# Designing a helical minibinder against the phosphatase CDC14A

The target, from isoform 4 of the dual specificity protein phosphatase CDC14A: MAAESGELIGACEFMKDRLYFATLRNRPKSTVNTHYFSIDEELVYENFYADFGPLNLAMVYRYCCKLNKKLKSYSLSRKKIVHYTCFDQRKRANAAFLIGAYAVIYLKKTPEEAYRALLSGSNPPYLPFRDASFGNCTYNLTILDCLQGIRKGLQHGFFDFETFDVDEYEHYEVILFTPLKPTFLISKSIM

The starting binder, a three-helix protein of 84 residues: MSEEELEEIKRAYRSLQQSFFFIVLSGIDRPEKKKGLKPMQKHLDEVLPFAEKLVEENPDDEEIKILYSALQELRAAVDFMLSQ

Folding the sequences together gives this model.
Amino acid sequence: MAAESGELIGACEFMKDRLYFATLRNRPKSTVNTHYFSIDEELVYENFYADFGPLNLAMVYRYCCKLNKKLKSYSLSRKKIVHYTCFDQRKRANAAFLIGAYAVIYLKKTPEEAYRALLSGSNPPYLPFRDASFGNCTYNLTILDCLQGIRKGLQHGFFDFETFDVDEYEHYEVILFTPLKPTFLISKSIM
Amino acid sequence: MSEEELEEIKRAYRSLQQSFFFIVLSGIDRPEKKKGLKPMQKHLDEVLPFAEKLVEENPDDEEIKILYSALQELRAAVDFMLSQ
Repeated sequence: MAAESGELIGACEFMKDRLYFATLRNRPKSTVNTHYFSIDEELVYENFYADFGPLNLAMVYRYCCKLNKKLKSYSLSRKKIVHYTCFDQRKRANAAFLIGAYAVIYLKKTPEEAYRALLSGSNPPYLPFRDASFGNCTYNLTILDCLQGIRKGLQHGFFDFETFDVDEYEHYEVILFTPLKPTFLISKSIM
Repeated sequence: MSEEELEEIKRAYRSLQQSFFFIVLSGIDRPEKKKGLKPMQKHLDEVLPFAEKLVEENPDDEEIKILYSALQELRAAVDFMLSQ
């Protein structure tokens, strides 16, 4: 949904008159009415081969903390908040995944509702994530698929951002993080 | 054996485990999930011998042993999902 003013035409609306996602060609400057921010240079995917995302749960957590802080900030309380990204297809896909995940986790949207918001306005299509396979990608993981995974992970208690120990997750590099062990994921996915 | 090689194997595990998480938990139909899981099987076959070599060369290193065990568990999980 486009914003009420011309400055946000074509932006995706996540909270009415408050939270937006935009793909911009140029770095915007914040104004008295609008606060712009980007995570494109801050939350960077560590690839193995040609994979470029989605960003891991620690980065989703850090993004959600950052966005929650901005939404609760007194100095930003009267401004629209715009998460912007660039036209680099890989960075844009990860940025969209982050705010989509935020919508599922904190705005209580279904993955389908969050994805619909990402497709609103005049935004180009999102590049699907490729798997970590070597060579030609034979399988595409869409942003919608990843958001469905986030919702199912929440529903089954694989993670809970109220108790998430980001230092533990990053220190053990997900290897010892029991809720994400493959056998545990299988047991819940079958049910 | 270099620290560089260990870090490459760790990055491989992180990427593969993340793919497994999202593929398995998505609403994707089971045949389509298998398309995403099959290349992981091959990739793990390529990585596992290097992890095994690191364990053999560093028998007292618990981190390396845990990483190897995690890779084996992921391989078994991929196999299980492909057999369904």

The site on the target combined hydrophobic residues, including Pro54, Phe97, Leu141, Cys146, Ile150, Phe158 and Leu180, with two loop stretches, one from Tyr45 to Asp51 and another around Tyr139, near the acidic Asp145. The binder laid its first helix across this surface, with further contacts from the following loop and the other two helices.

Nothing was measured in a lab: the structures were all computed, and each effect was judged from the predicted interface. Every design was made from the running best and compared with it.

## Helix 1 and its neighbours

The first change, Phe21Thr in helix 1, was predicted to be harmful. The phenylalanine had rested against the target's Leu180 and Leu185. With threonine, the binder could not be placed on the target with confidence, so there were no reliable new contacts to compare. A short, partly polar side chain probably could not cover those leucines as the ring had. The starting design remained the running best.

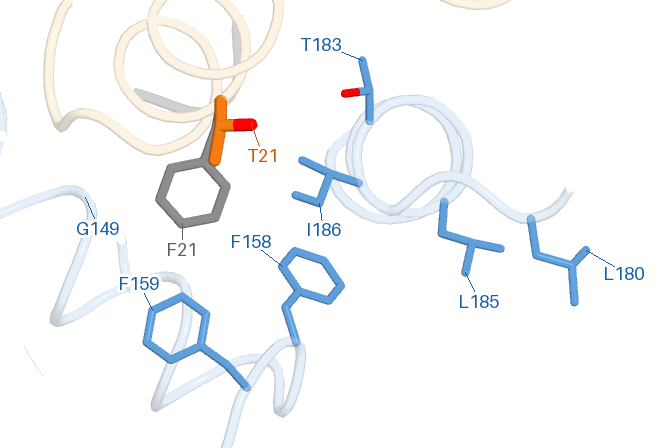
Phe21Thr near the target's Phe158, Leu180 and Leu185, with the old side chain in gray, the new one in orange and target residues in blue. Dashes in these pictures mark polar contacts in a single prediction; the text counts only contacts that most of the models share.

With Glu8Leu, earlier in helix 1, computed binding went up, and this design became the running best. Both side chains only grazed the target's Phe48. Elsewhere, the binder's Glu7 no longer sat close to the like charge of the target's Glu173. Leucine may be a better neighbour for an aromatic ring than a carboxylate is, and less repulsion may have contributed, but such faint contacts left the cause uncertain.

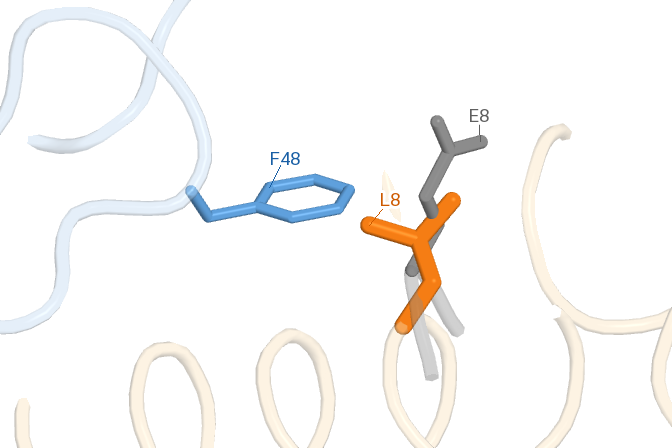
Glu8Leu beside the target's Phe48.

Phe20Ile, also in helix 1, was predicted to be harmless, though it brought no gain and was not kept. The ring had lain against the target's Pro182, Leu185 and Ile186, whereas isoleucine made no lasting contact. The binder's Glu73 also lost its hold on the target's Pro182 and Thr183, while binder residues Ile23 and Met40 reached the target's Leu141 and Asp131, respectively. Either the new contacts compensated, or the lost ones had contributed little.

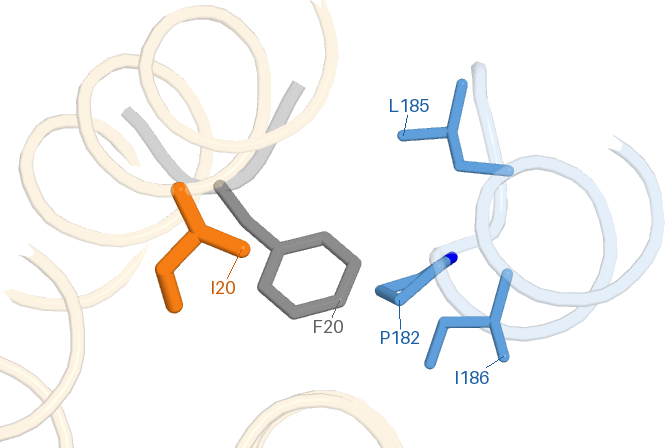
Phe20Ile with the target's Pro182, Leu185 and Ile186.

The next design combined Ala12Val and Ser15Arg in helix 1, Glu32Leu in helix 2 and Ile66Tyr in helix 3. Computed binding went down, and all four were discarded. Position 12 stayed against the target's Phe48 and position 66 against its Leu176, while position 32 lost a faint touch on its Tyr139.

The clearest difference lay at position 15. Serine had hydrogen-bonded to the target's Tyr45 and Asp51, whereas arginine stretched along its Glu46, Asn47 and Phe48, bonding to the backbone of the first two. The binder's Phe22 also left the target's Leu141. Losing the serine's compact polar fit was one plausible cause, but no single change could be blamed.

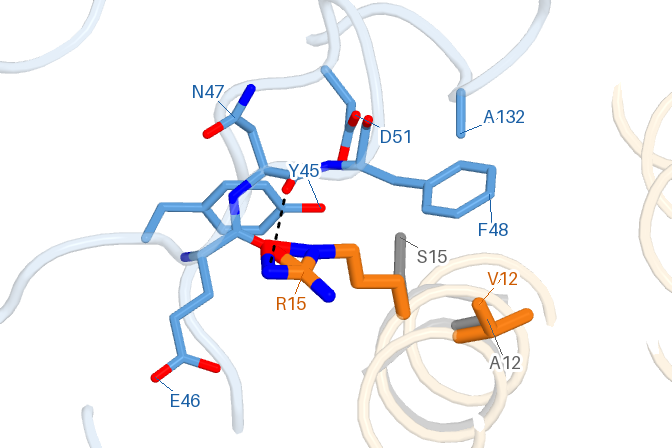
Ser15Arg and Ala12Val with the target's Tyr45, Glu46, Asn47, Phe48 and Asp51.

Leu6Thr, near the start of helix 1, left computed binding about level and was not carried forward. Neither side chain made steady contact with the target, which probably explained why a smaller, more polar residue was tolerated.

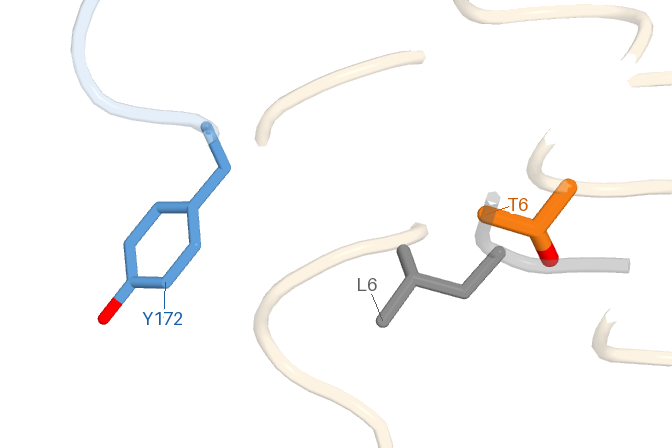
Leu6Thr with the target's Tyr172.

## The loop after helix 1

Ile28Arg, in the loop joining the first two helices, was predicted to be helpful and joined the running best. Isoleucine had leaned on the target's Asp145, offering only hydrocarbon to a charged group. Arginine formed a salt bridge with that aspartate, lay against and hydrogen-bonded to the target's Tyr139, and bonded to the backbone of its Asn140.

A long, positive side chain with several hydrogen-bond donors seemed well matched to this polar patch. The gain came even though the binder's Lys33 moved near the like-charged target Lys152 and its Phe22 lost contact with the target's Phe97.

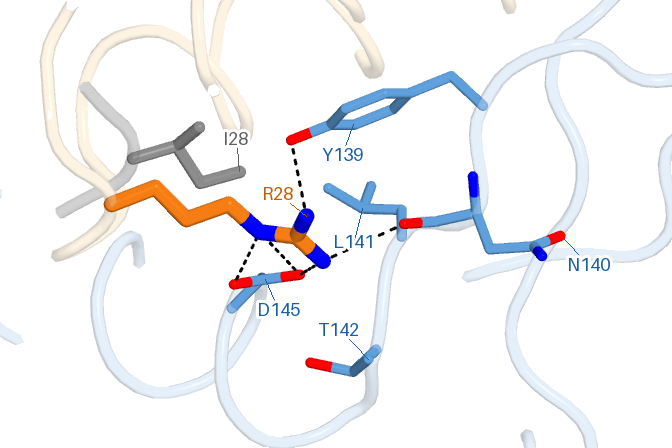
Ile28Arg with the target's Tyr139, Asn140 and Asp145.

## The middle and end of helix 1

Computed binding fell with Gln17Ile, and the glutamine was retained. Its amide had hydrogen-bonded to the backbone of the target's Leu180. Isoleucine could not do so and settled against the target's Val174 and Pro182 instead. At the same time, the binder's Arg11 lost contact with the target's Glu46 and Asn47. The added hydrophobic contact apparently did not repay these losses, though the missing hydrogen bond need not have been the whole cause.

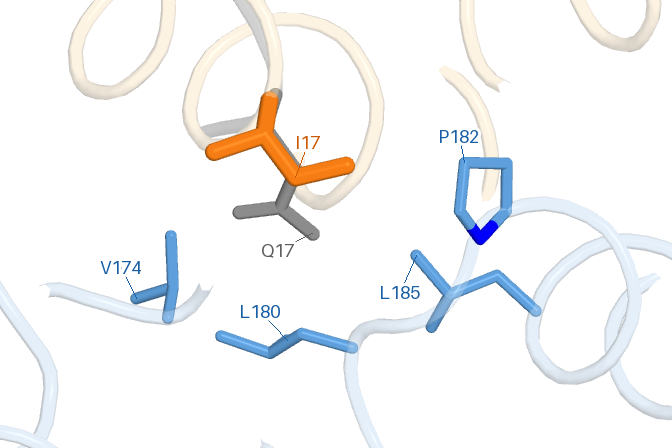
Gln17Ile with the target's Val174, Leu180 and Pro182.

Phe22Leu was predicted to be harmful and was dropped. Phenylalanine had reached into a pocket lined by the target's Pro54, Leu141, Cys146 and Ile150. Leucine kept the first three contacts but fell short of Ile150. Neighbouring contacts rearranged too, with the binder's Gln18 leaving the target's Asn56 and its Ser26 leaving the target's Asp145. Since both side chains were hydrophobic, the result suggested that this pocket needed the size or flat shape of the ring.

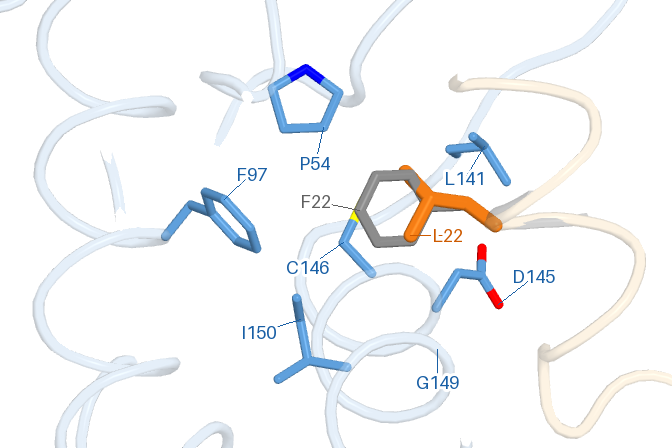
Phe22Leu among the target's Pro54, Phe97, Leu141, Cys146 and Ile150.

For Phe21Leu, the prediction was a harmless change with no advantage, so the running best kept its phenylalanine. Leucine preserved the contacts with the target's Leu180 and Leu185. It lost the one with the target's Gly149, which the binder's Leu25 picked up. Read alongside Phe21Thr, this suggested that position 21 needed a reasonably large hydrophobic side chain, but not necessarily an aromatic one.

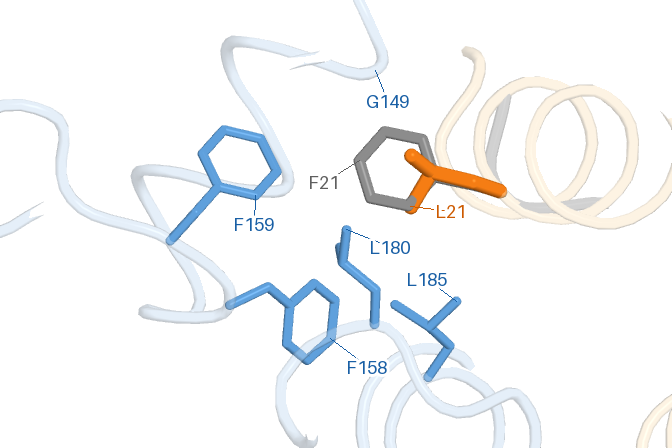
Phe21Leu with the target's Gly149, Leu180 and Leu185.

Ile23Leu raised computed binding and was carried forward. Isoleucine had touched the target's Tyr139, while leucine packed against its Leu141. The binder's Phe22 gave up Leu141 and regained the target's Phe97, and the binder's Pro39 came against the target's Thr138. Because the two isomers differ only in branching, shape was the likely explanation. Leucine may have covered the edge of the pocket in a way that let Phe22 sit better, and it also generally suits a helix more than isoleucine does.

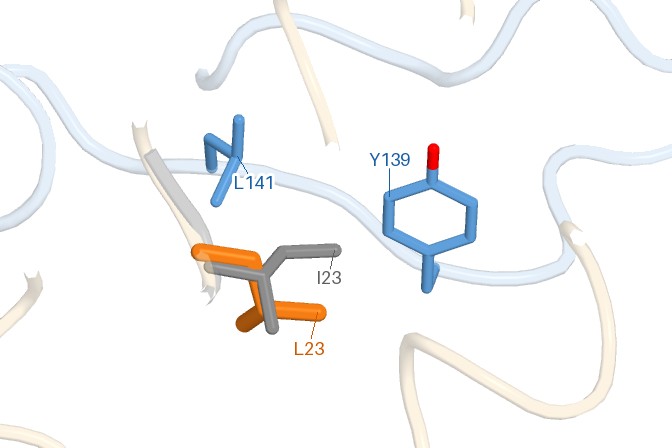
Ile23Leu with the target's Tyr139 and Leu141.

Ser19Trp made no appreciable difference to computed binding and was not adopted. Serine had only brushed the target's Leu141, whereas tryptophan spread across its Phe129, Arg130, Asp131, Tyr139, Asn140 and Leu141. Meanwhile, the binder's Arg11 lost the target's Glu46 and Asn47, and its Pro39 lost the target's Thr138. There was evidently room for a large ring, but what it gained locally may have been offset elsewhere.

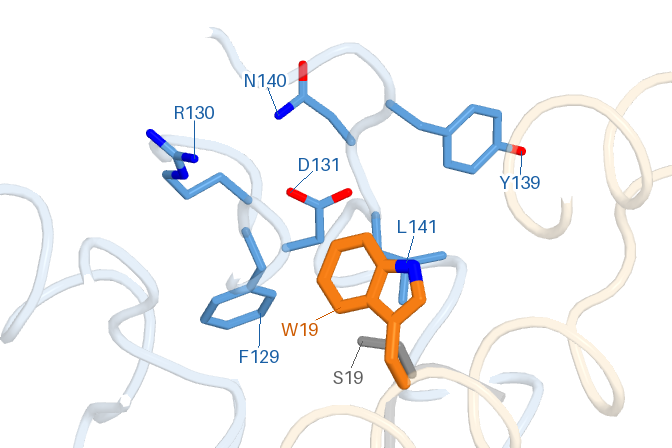
Ser19Trp with the target's Phe129, Arg130, Asp131, Tyr139, Asn140 and Leu141.

## Contacts across the three helices

Glu46Ala, in the binder's helix 2, was predicted to be harmless, and the running best stayed as it was. Neither residue had a steady partner on the target, so removing this charge presumably cost the interface nothing.

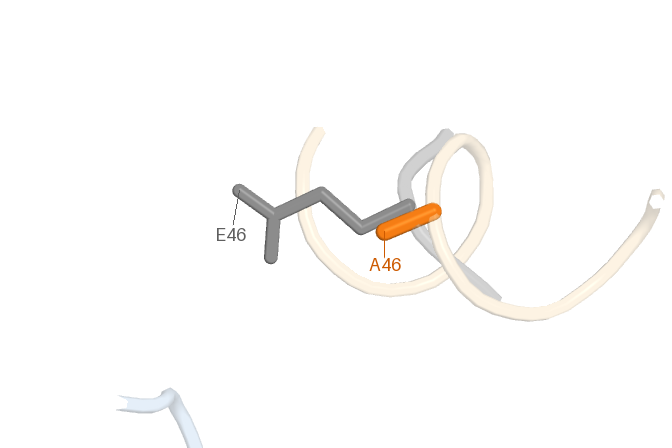
Glu46Ala in the binder, with no target residue close enough to be drawn.

Lys10Arg, Tyr13Phe and Gln18Thr in helix 1 came together with Ala77Ser in helix 3. Computed binding went up, and all four entered the running best. Three of the positions lost their steady target contacts: position 10 its salt bridge with Glu173, position 13 its packing on Ile175, and position 77 its packing on Pro182 and Ile186. At position 18, threonine gave up glutamine's hydrogen bond to the backbone of the target's Pro54, but packed against that proline as well as Asn56.

Elsewhere, the binder's Phe22 gained the target's Gly149, its Phe20 left the target's Pro182 and Ile186, and its Gln17 lost the bond to the target's Leu180, which was thus dispensable here. Helix 1 may have settled more closely around Phe22, but the contacts did not clearly explain the gain, and no one change could take the credit.

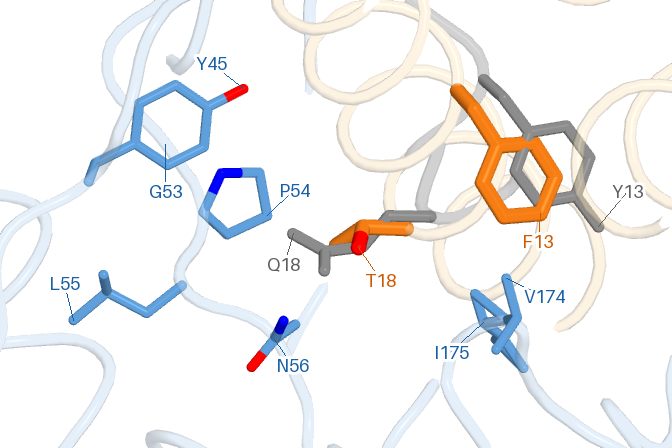
Gln18Thr and Tyr13Phe with the target's Pro54, Asn56, Val174 and Ile175.

Another design joined Phe22Val in helix 1, Arg28His in the loop, His43Tyr in helix 2 and Met81Gln in helix 3. Computed binding dropped sharply, and none was kept. Valine lost the ring's contacts with the target's Pro54, Phe97, Gly149 and Ile150, touching only its Leu141, Asp145 and Cys146. Histidine at 28 hydrogen-bonded to the target's Asp145, but lacked the salt bridge and the bond to its Asn140 backbone. Tyrosine at 43 stayed on the target's Phe48 while trading Ala132 for Ser133, and glutamine at 81 lost the target's Ile190.

The earlier single changes pointed to positions 22 and 28 as likely sources of the damage, although their shares could not be separated.

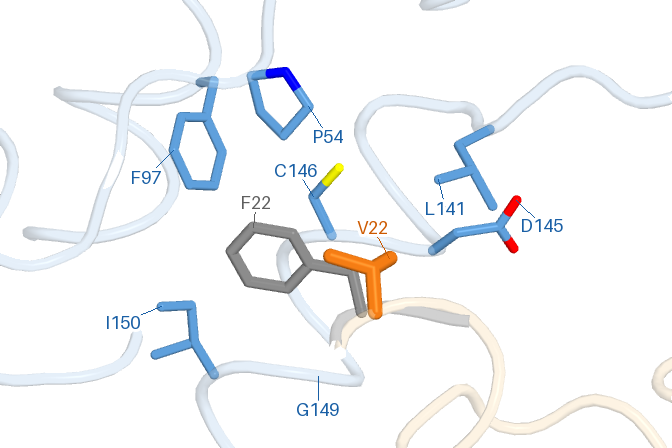
Phe22Val among the target's Pro54, Phe97, Leu141, Asp145, Cys146 and Ile150.

Glu73Lys, in helix 3, was predicted to be neutral and was not retained. Glutamate had only skimmed the target's Pro182, and lysine just reached its Phe177. The binder's modelled pose shifted, but neither side chain held the target closely, which may explain why reversing the charge mattered little.

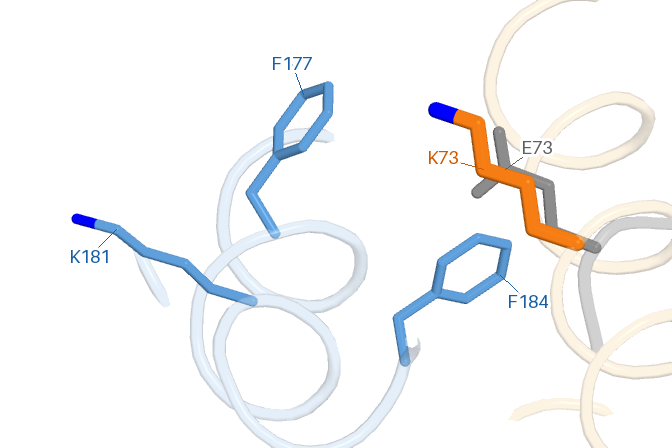
Glu73Lys with the target's Phe177, Lys181 and Phe184.

## What the site favored

The best design overall carried Glu8Leu, Lys10Arg, Tyr13Phe, Gln18Thr, Ile23Leu, Ile28Arg and Ala77Ser. Its computed binding was far above that of the start, and its interface was predicted with confidence.

Its sequence: MSEEELELIRRAFRSLQTSFFFLVLSGRDRPEKKKGLKPMQKHLDEVLPFAEKLVEENPDDEEIKILYSALQELRASVDFMLSQ

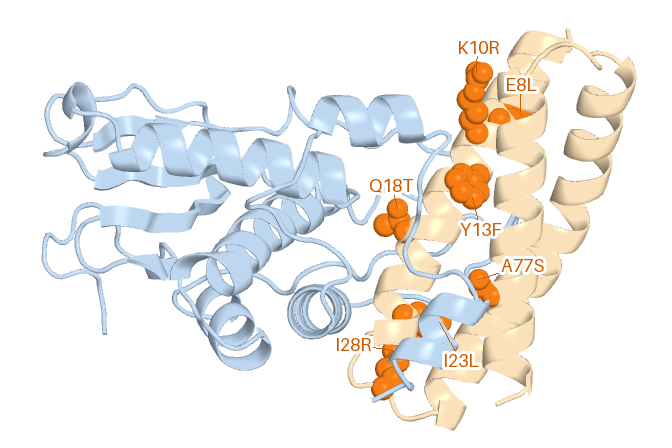
The whole final complex, with the target in pale blue, the binder in pale orange and the side chains that differ from the start as orange spheres.

The predictions favored a hydrophobic centre on helix 1. Binder position 22 did best with phenylalanine, filling the pocket formed by the target's Pro54, Phe97, Cys146, Gly149 and Ile150. Position 21 accepted phenylalanine or leucine against the target's Leu180, and position 23 preferred leucine against its Leu141. Beside this centre, arginine at 28 suited the target's Asp145 and the backbone of its Asn140. At the other end, leucine was favored over glutamate at 8, near the target's Phe48. Serine at 15, bonded to the target's Tyr45, and threonine at 18 belonged to the best design, but neither position was tested alone.

The predictions argued against shrinking position 22, putting a small polar residue at 21, or replacing Gln17 with isoleucine. The changes tried at binder positions 6, 19, 20, 46 and 73 mattered little, even when they added or removed broad contact. What the predictions rewarded was a close fit in the central pocket and matching charge at its rim.